# Nanobody mutations against a winged helix-turn-helix regulator

The target was a winged helix-turn-helix transcriptional regulator from a Rhodospirillaceae bacterium.

Target sequence: MDLHAFENCTCFNLRKATRALTQIYDDALRPVGLRANQVAILTIAKAMGPIGMSELASALVMDRTTLTRNLKPLHEAGYLDSQPGEDKRRRVIALTSKGRRILAEAEPLWKETQTRIADNLGHTRWTRLLGDLSHVTQLA

Starting nanobody, numbered sequentially along the chain: QVQLVESGGGLVQAGGSLRLSCAASGSIEKAEALGWYRQAPGKQRELVAAIIFNVITLYADSVKGRFTLSRDNAKNTVYLQMNSLKPEDTAVYYCNVRYERQYWGQGTQVTVSS

Predicted structure:
Amino acid sequence: MDLHAFENCTCFNLRKATRALTQIYDDALRPVGLRANQVAILTIAKAMGPIGMSELASALVMDRTTLTRNLKPLHEAGYLDSQPGEDKRRRVIALTSKGRRILAEAEPLWKETQTRIADNLGHTRWTRLLGDLSHVTQLA
Amino acid sequence: QVQLVESGGGLVQAGGSLRLSCAASGSIEKAEALGWYRQAPGKQRELVAAIIFNVITLYADSVKGRFTLSRDNAKNTVYLQMNSLKPEDTAVYYCNVRYERQYWGQGTQVTVSS
Repeated sequence: MDLHAFENCTCFNLRKATRALTQIYDDALRPVGLRANQVAILTIAKAMGPIGMSELASALVMDRTTLTRNLKPLHEAGYLDSQPGEDKRRRVIALTSKGRRILAEAEPLWKETQTRIADNLGHTRWTRLLGDLSHVTQLA
Repeated sequence: QVQLVESGGGLVQAGGSLRLSCAASGSIEKAEALGWYRQAPGKQRELVAAIIFNVITLYADSVKGRFTLSRDNAKNTVYLQMNSLKPEDTAVYYCNVRYERQYWGQGTQVTVSS
């Protein structure tokens, strides 16, 4: 492998950026005890709940095994309710009242972080980045 | 208060197509989520397709590749193009739009004969 070619590896560069951004959001969310991916899960559950496991995994671009592991601490904290659907082997996920409250507490911290990132990148560059990331996601 | 009116349902042969429309009385561009659910007799209402935060499109596994969700913000209308219909797609289809609270249409019947 050409070492100069690897510096342009799309996958490597996205994973580095993802790890850096995740750390920024996790630090900002520390006062509410949530990680960035947990806020994403709770937000989708709020917007779409009750929602099935397959649909939630698809929305998060996450395999079901990974989603199951990520749901466990949220269930234990009382933020999500997991109930059998019509097919007793199929489970549906819904946000609890406690989950709605903690997500509301997280929102201003998340918005503050969003503003900081957008300001540091500049609004035009930030908007272009989000569009490019959406396009990359659609390649899968 | 948002009103949703579905249309385009009906009886169709297996393998056929239908296009459902949902006209909203308010702006759908500002919705957090919008899409379609369905409920077959004796079953719970299930998600068919949704657009979340204008960037995430979901489809139920049973309809992926056959159904296409779209919208026209200027007409405040949500569409569901249903191709390659199967008898198991028979249900009442409901439009759903979510802001701070969610709104439902009255439903439109889709019946797929074998």

Every structure and effect described here was computed, and none comes from a binding measurement.

## L58H and R98F

The mutant carrying L58H and R98F ranked far lower than the starting nanobody. L58, in CDR2, had rested against the target's helical residues S58 and A59. R98, in CDR3, had hydrogen-bonded to the backbone of target A47 and G49 while lying against M48. The mutant could not be placed reliably on the target. Phenylalanine cannot donate arginine's hydrogen bonds, and histidine is more polar than leucine, so either mutation could have been responsible.

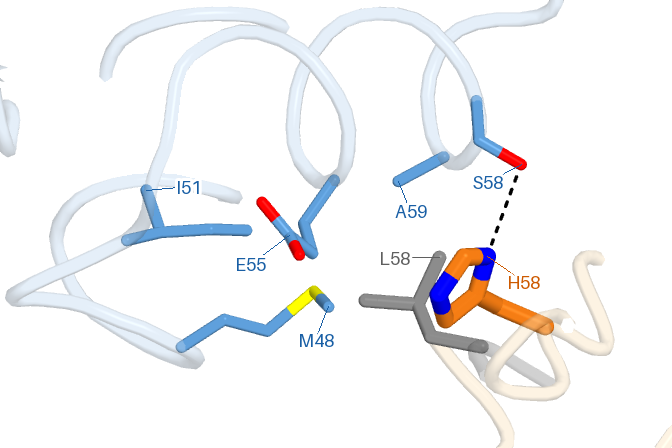
L58H near target M48, E55, S58 and A59, with the old side chain in gray, the new one in orange and target residues in blue. The close-ups each come from a single predicted structure, whose polar contacts are dashed; a bond that most other predictions lack is treated as absent in the text.

## I56L and L58Q

Together, I56L and L58Q were predicted to be very harmful. Both CDR2 residues had touched target A59, and no dependable binding mode emerged once they were replaced. Glutamine put a polar amide where leucine had supplied a nonpolar surface, while I56L moved the branch point of the side chain. Either may have spoiled the fit against the helix.

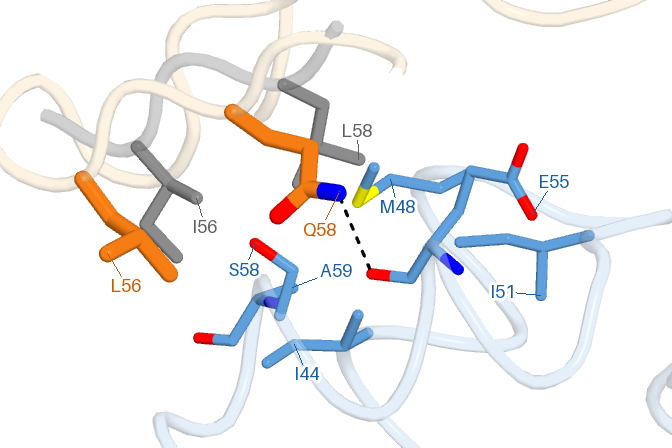
L58Q and I56L near target I44, M48, E55, S58 and A59.

## I56L and R98Q

Pairing I56L with R98Q was strongly disfavored by the calculation, which again found no convincing complex. Glutamine can donate hydrogen bonds, but it is shorter than arginine and uncharged, so it may have served the backbone of target A47 and G49 poorly. Because I56L also altered the residue facing target A59, the cause remained open.

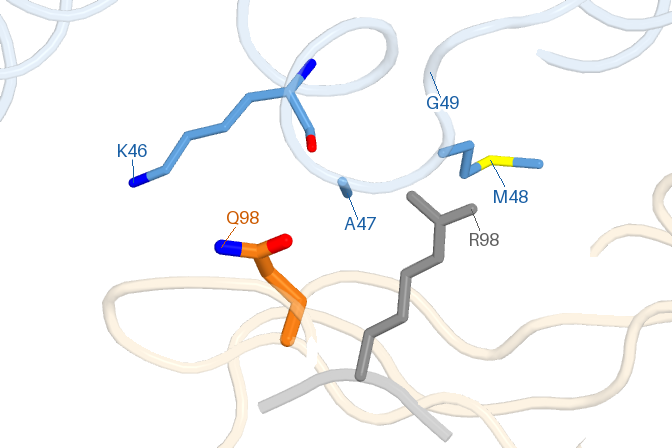
R98Q beside target K46, A47, M48 and G49.

## A33S and F53Y

A33S in CDR1 and F53Y in CDR2 were jointly predicted to stabilize the complex, and this mutant became the parent sequence. A33 had only grazed target A47 and M48, whereas serine sat against A47 and hydrogen-bonded to its backbone. Y53 kept phenylalanine's contacts with target T43 and A47 but not I44. Elsewhere in the binder, R98 gained a hydrogen bond to the backbone of target K46, and L58 lost touch with A59. Each mutation added a hydroxyl with little extra bulk, but neither could be credited alone.

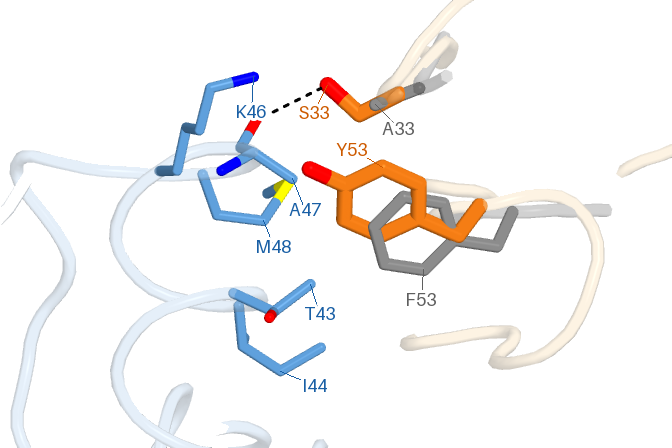
F53Y and A33S beside target T43, I44, K46, A47 and M48.

## S33A and L58R

Combining the reversion S33A with L58R was predicted to diminish binding sharply. Alanine removed the hydroxyl that had bonded to target A47. L58 lay against target E55 in this parent, so arginine might have offered a salt bridge, yet no credible arrangement was found. Since the starting design had bound with A33 in the model, the long, charged arginine was the likelier culprit.

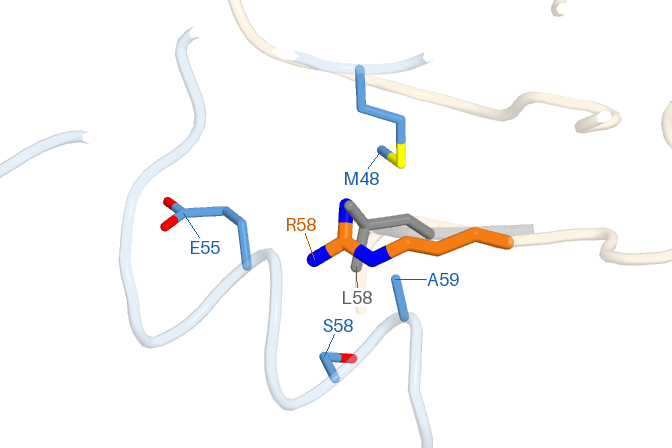
L58R near target M48, E55, S58 and A59.

## A50Y

On its own, A50Y ranked far below the parent sequence. The small methyl group of this CDR2 residue had met target M48, which binder L47, I52 and R98 also contacted in the starting design. With tyrosine, the nanobody had no well-defined position on the target. The ring probably filled space that the methionine needed.

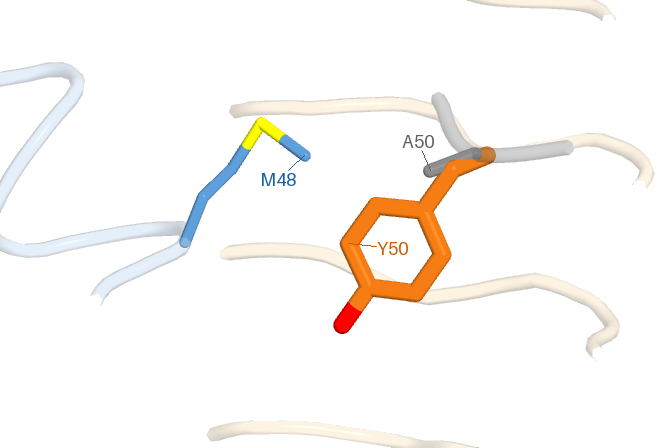
A50Y next to target M48.

## Y53W and I56W

Two tryptophans in CDR2, Y53W and I56W, were predicted to destabilize the complex severely. Y53 had covered target T43 and A47, and I56 had met A59. The mutant gave no trustworthy structure of the complex. One or both indole rings may have been too bulky for these sites on the target's helices.

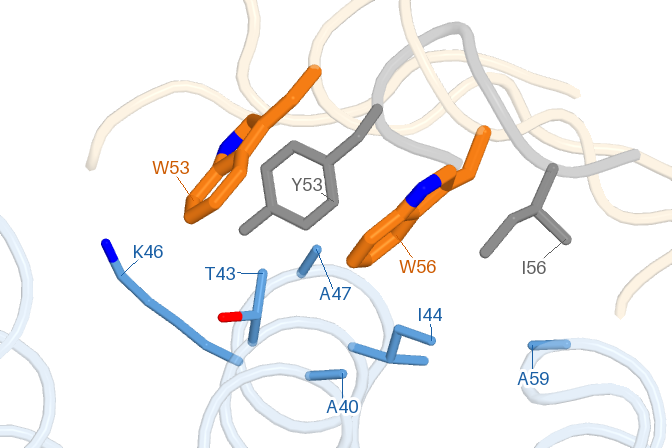
Y53W and I56W near target T43, I44, A47 and A59.

## E32M

The single CDR1 mutation E32M was predicted to be helpful and was carried into the parent sequence. E32 had formed a salt bridge with target K46 and touched A47, and methionine lay against both residues. The lysine found a new partner in E100 of the binder's CDR3. Binder Y53 also gained a hydrogen bond to the backbone of target T43, while I52 lost contact with I44. Methionine plausibly suited the hydrocarbon stem of K46, with E100 compensating for the lost charge pair.

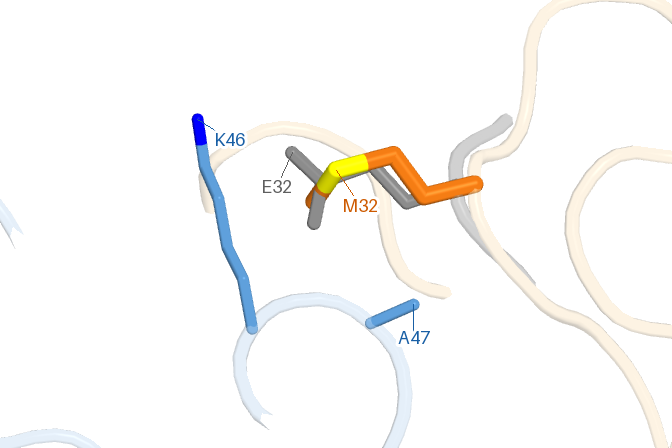
E32M beside target K46 and A47.

## Y53L and R98Q

The Y53L and R98Q mutant was disfavored by the calculation. Leucine still touched target T43 and A47 but could not make tyrosine's hydrogen bond to T43. Q98 retained the bond to the backbone of target K46, but lost arginine's bonds to A47 and G49 and its packing against A47 and M48. Binder E100 also lost its salt bridge with K46. Removing arginine's charge from the vicinity of target R100 evidently did not offset these losses, which could not be apportioned between the mutations.

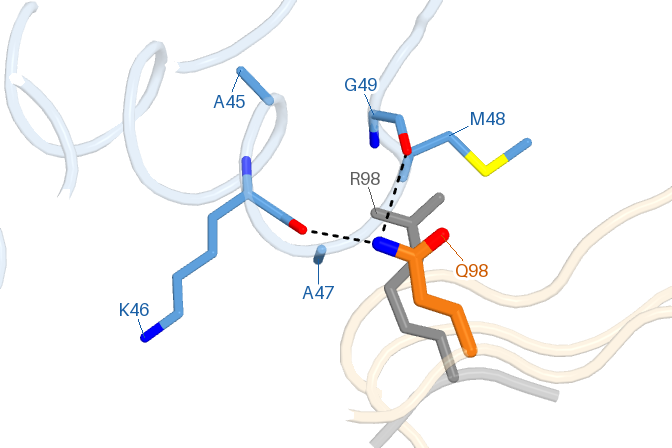
R98Q beside target K46, A47, M48 and G49.

## R101D

R101D was predicted to be harmless, ranking about level with the parent sequence, and was not kept. Neither arginine nor aspartate at this CDR3 position engaged the target consistently, which probably explains why reversing the charge mattered so little.

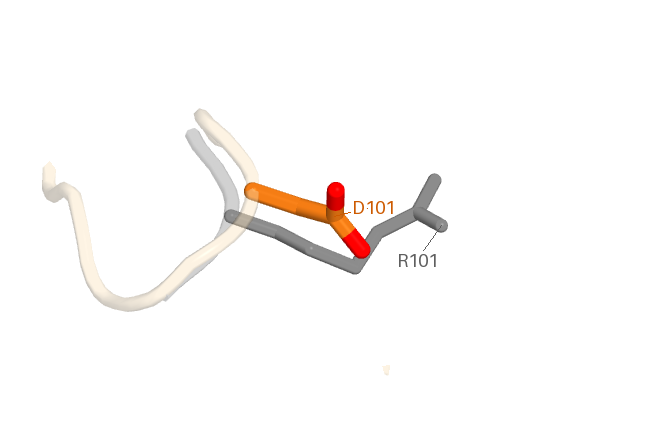
R101D, with no target residue close enough to be drawn.

## I56V and L58R

With I56V and L58R, the design ranked much lower. The parent's I56 and L58 had both met target A59, and L58 had also touched S58. The calculation could not settle on a placement for the mutant. Valine shortened one nonpolar side chain and arginine charged the other. This second failure involving L58R added to the suspicion against it, though I56V may have contributed.

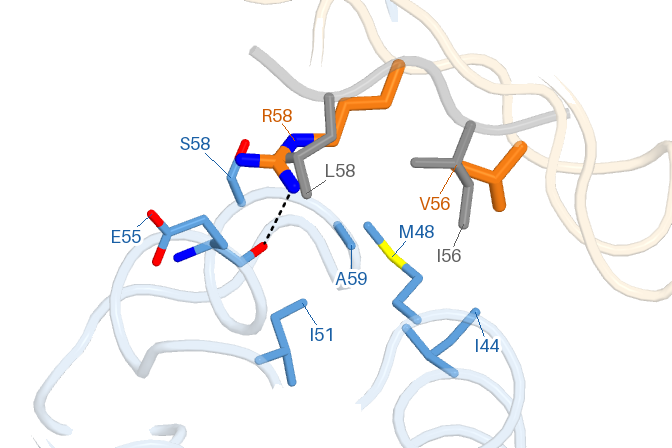
L58R and I56V near target M48, E55, S58 and A59.

## S33A and Y99F

S33A with Y99F left the ranking essentially unchanged, and the parent sequence was retained. Alanine gave up the hydrogen bond to target A47 and only brushed A47 and M48. Position 99, in CDR3, had no lasting contact as either aromatic residue. Binder R98 exchanged its backbone bond to target K46 for one to M48 and stopped packing against A47. The serine's bond therefore seemed dispensable in this background, making L58R a still likelier cause of the earlier result with S33A.

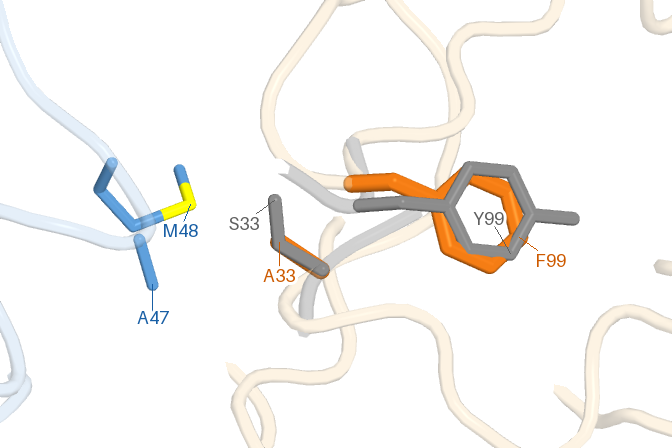
S33A and Y99F, shown with target A47 and M48.

## S33T and I52G

A large drop in binding was predicted for S33T with I52G. Threonine preserved the hydrogen bond to target A47 and also reached M48, but glycine in CDR2 left almost none of isoleucine's contact with that methionine.

The nanobody shifted on the target. Its Y37 bonded to the backbone of target M48, and its R38 and K43 engaged E86. Meanwhile, binder M32 came away from K46 and A47, and Q44 no longer packed against E86. Loss of the isoleucine's nonpolar support was the more plausible cause, although it was not isolated. The new contacts did not make up for the disruption.

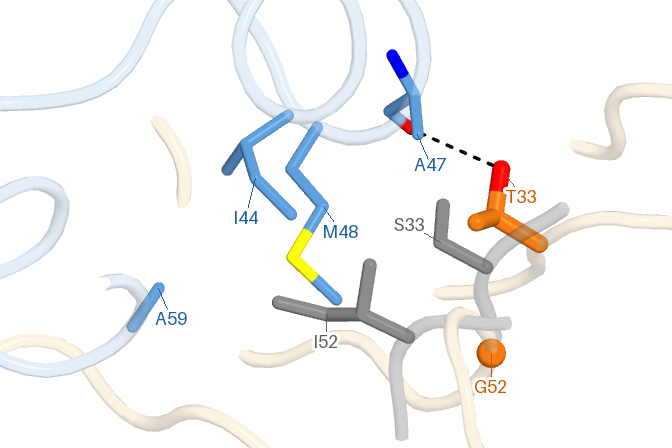
S33T and I52G near target I44, A47, M48 and A59.

## L58R and E100A

The calculation heavily disfavored L58R combined with E100A and produced no reliable complex. Arginine replaced the leucine facing target S58 and A59, while alanine removed the acid that had paired with target K46. Given the earlier L58R mutants, the result said little about the value of that salt bridge alone.

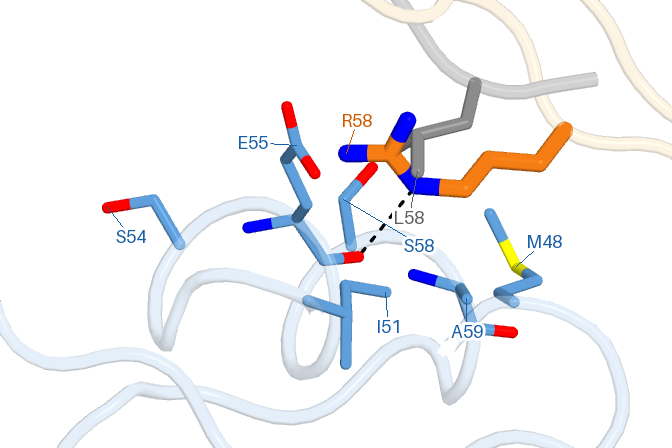
L58R near target M48, E55, S58 and A59.

## K30D and V55F

K30D in CDR1 and V55F in CDR2 were together predicted to boost binding, and both were kept. One reversed a charge and the other enlarged a nonpolar side chain, but neither position held a persistent contact with the target before or after. The contacts did not explain the gain.

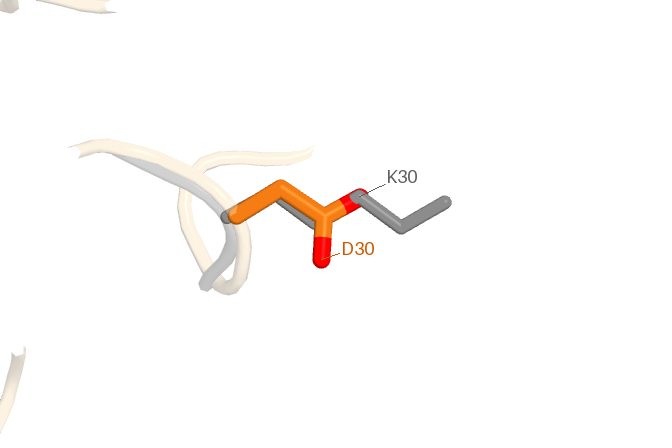
K30D, with no target residue near enough to be drawn.

## The resulting design

The best design carried K30D, E32M, A33S, F53Y and V55F. It ranked far higher than the starting nanobody, and its predicted interface was moderately confident.

Final sequence: QVQLVESGGGLVQAGGSLRLSCAASGSIEDAMSLGWYRQAPGKQRELVAAIIYNFITLYADSVKGRFTLSRDNAKNTVYLQMNSLKPEDTAVYYCNVRYERQYWGQGTQVTVSS

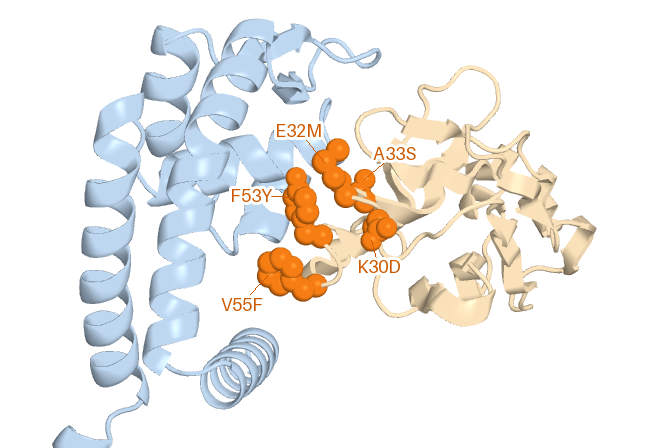
The final complex, with the target in pale blue, the binder in pale orange and the side chains that differ from the start as orange spheres.

## What this target wants from a binder

The predictions favored a nonpolar seat for target M48, formed by binder L47, A50 and I52. A small residue suited position 50, where tyrosine alone was very damaging, and a substantial aliphatic side chain appeared to suit position 52. Against target E55, S58 and A59, the calculation preferred I56 and L58. Every mutant that altered either ranked far lower, although each carried a second mutation.

Along the target's backbone from T43 to G49, the favored designs offered hydrogen-bonding side chains: R98 for K46, A47 and G49, Y53 for T43, and the apparently optional S33 for A47. Target K46 was better served by M32 alongside it and E100 pairing with its charge than by a salt bridge from position 32. Framework Q44 maintained a further contact with the target's loop residue E86.

The predictions argued against bulk at position 50 and, less conclusively, against glycine at 52, tryptophans at 53 and 56, polar or charged residues at 58, and replacing R98. Positions 99 and 101 appeared tolerant of the changes tried, while D30 and F55 were favored as a pair for reasons that remained unclear.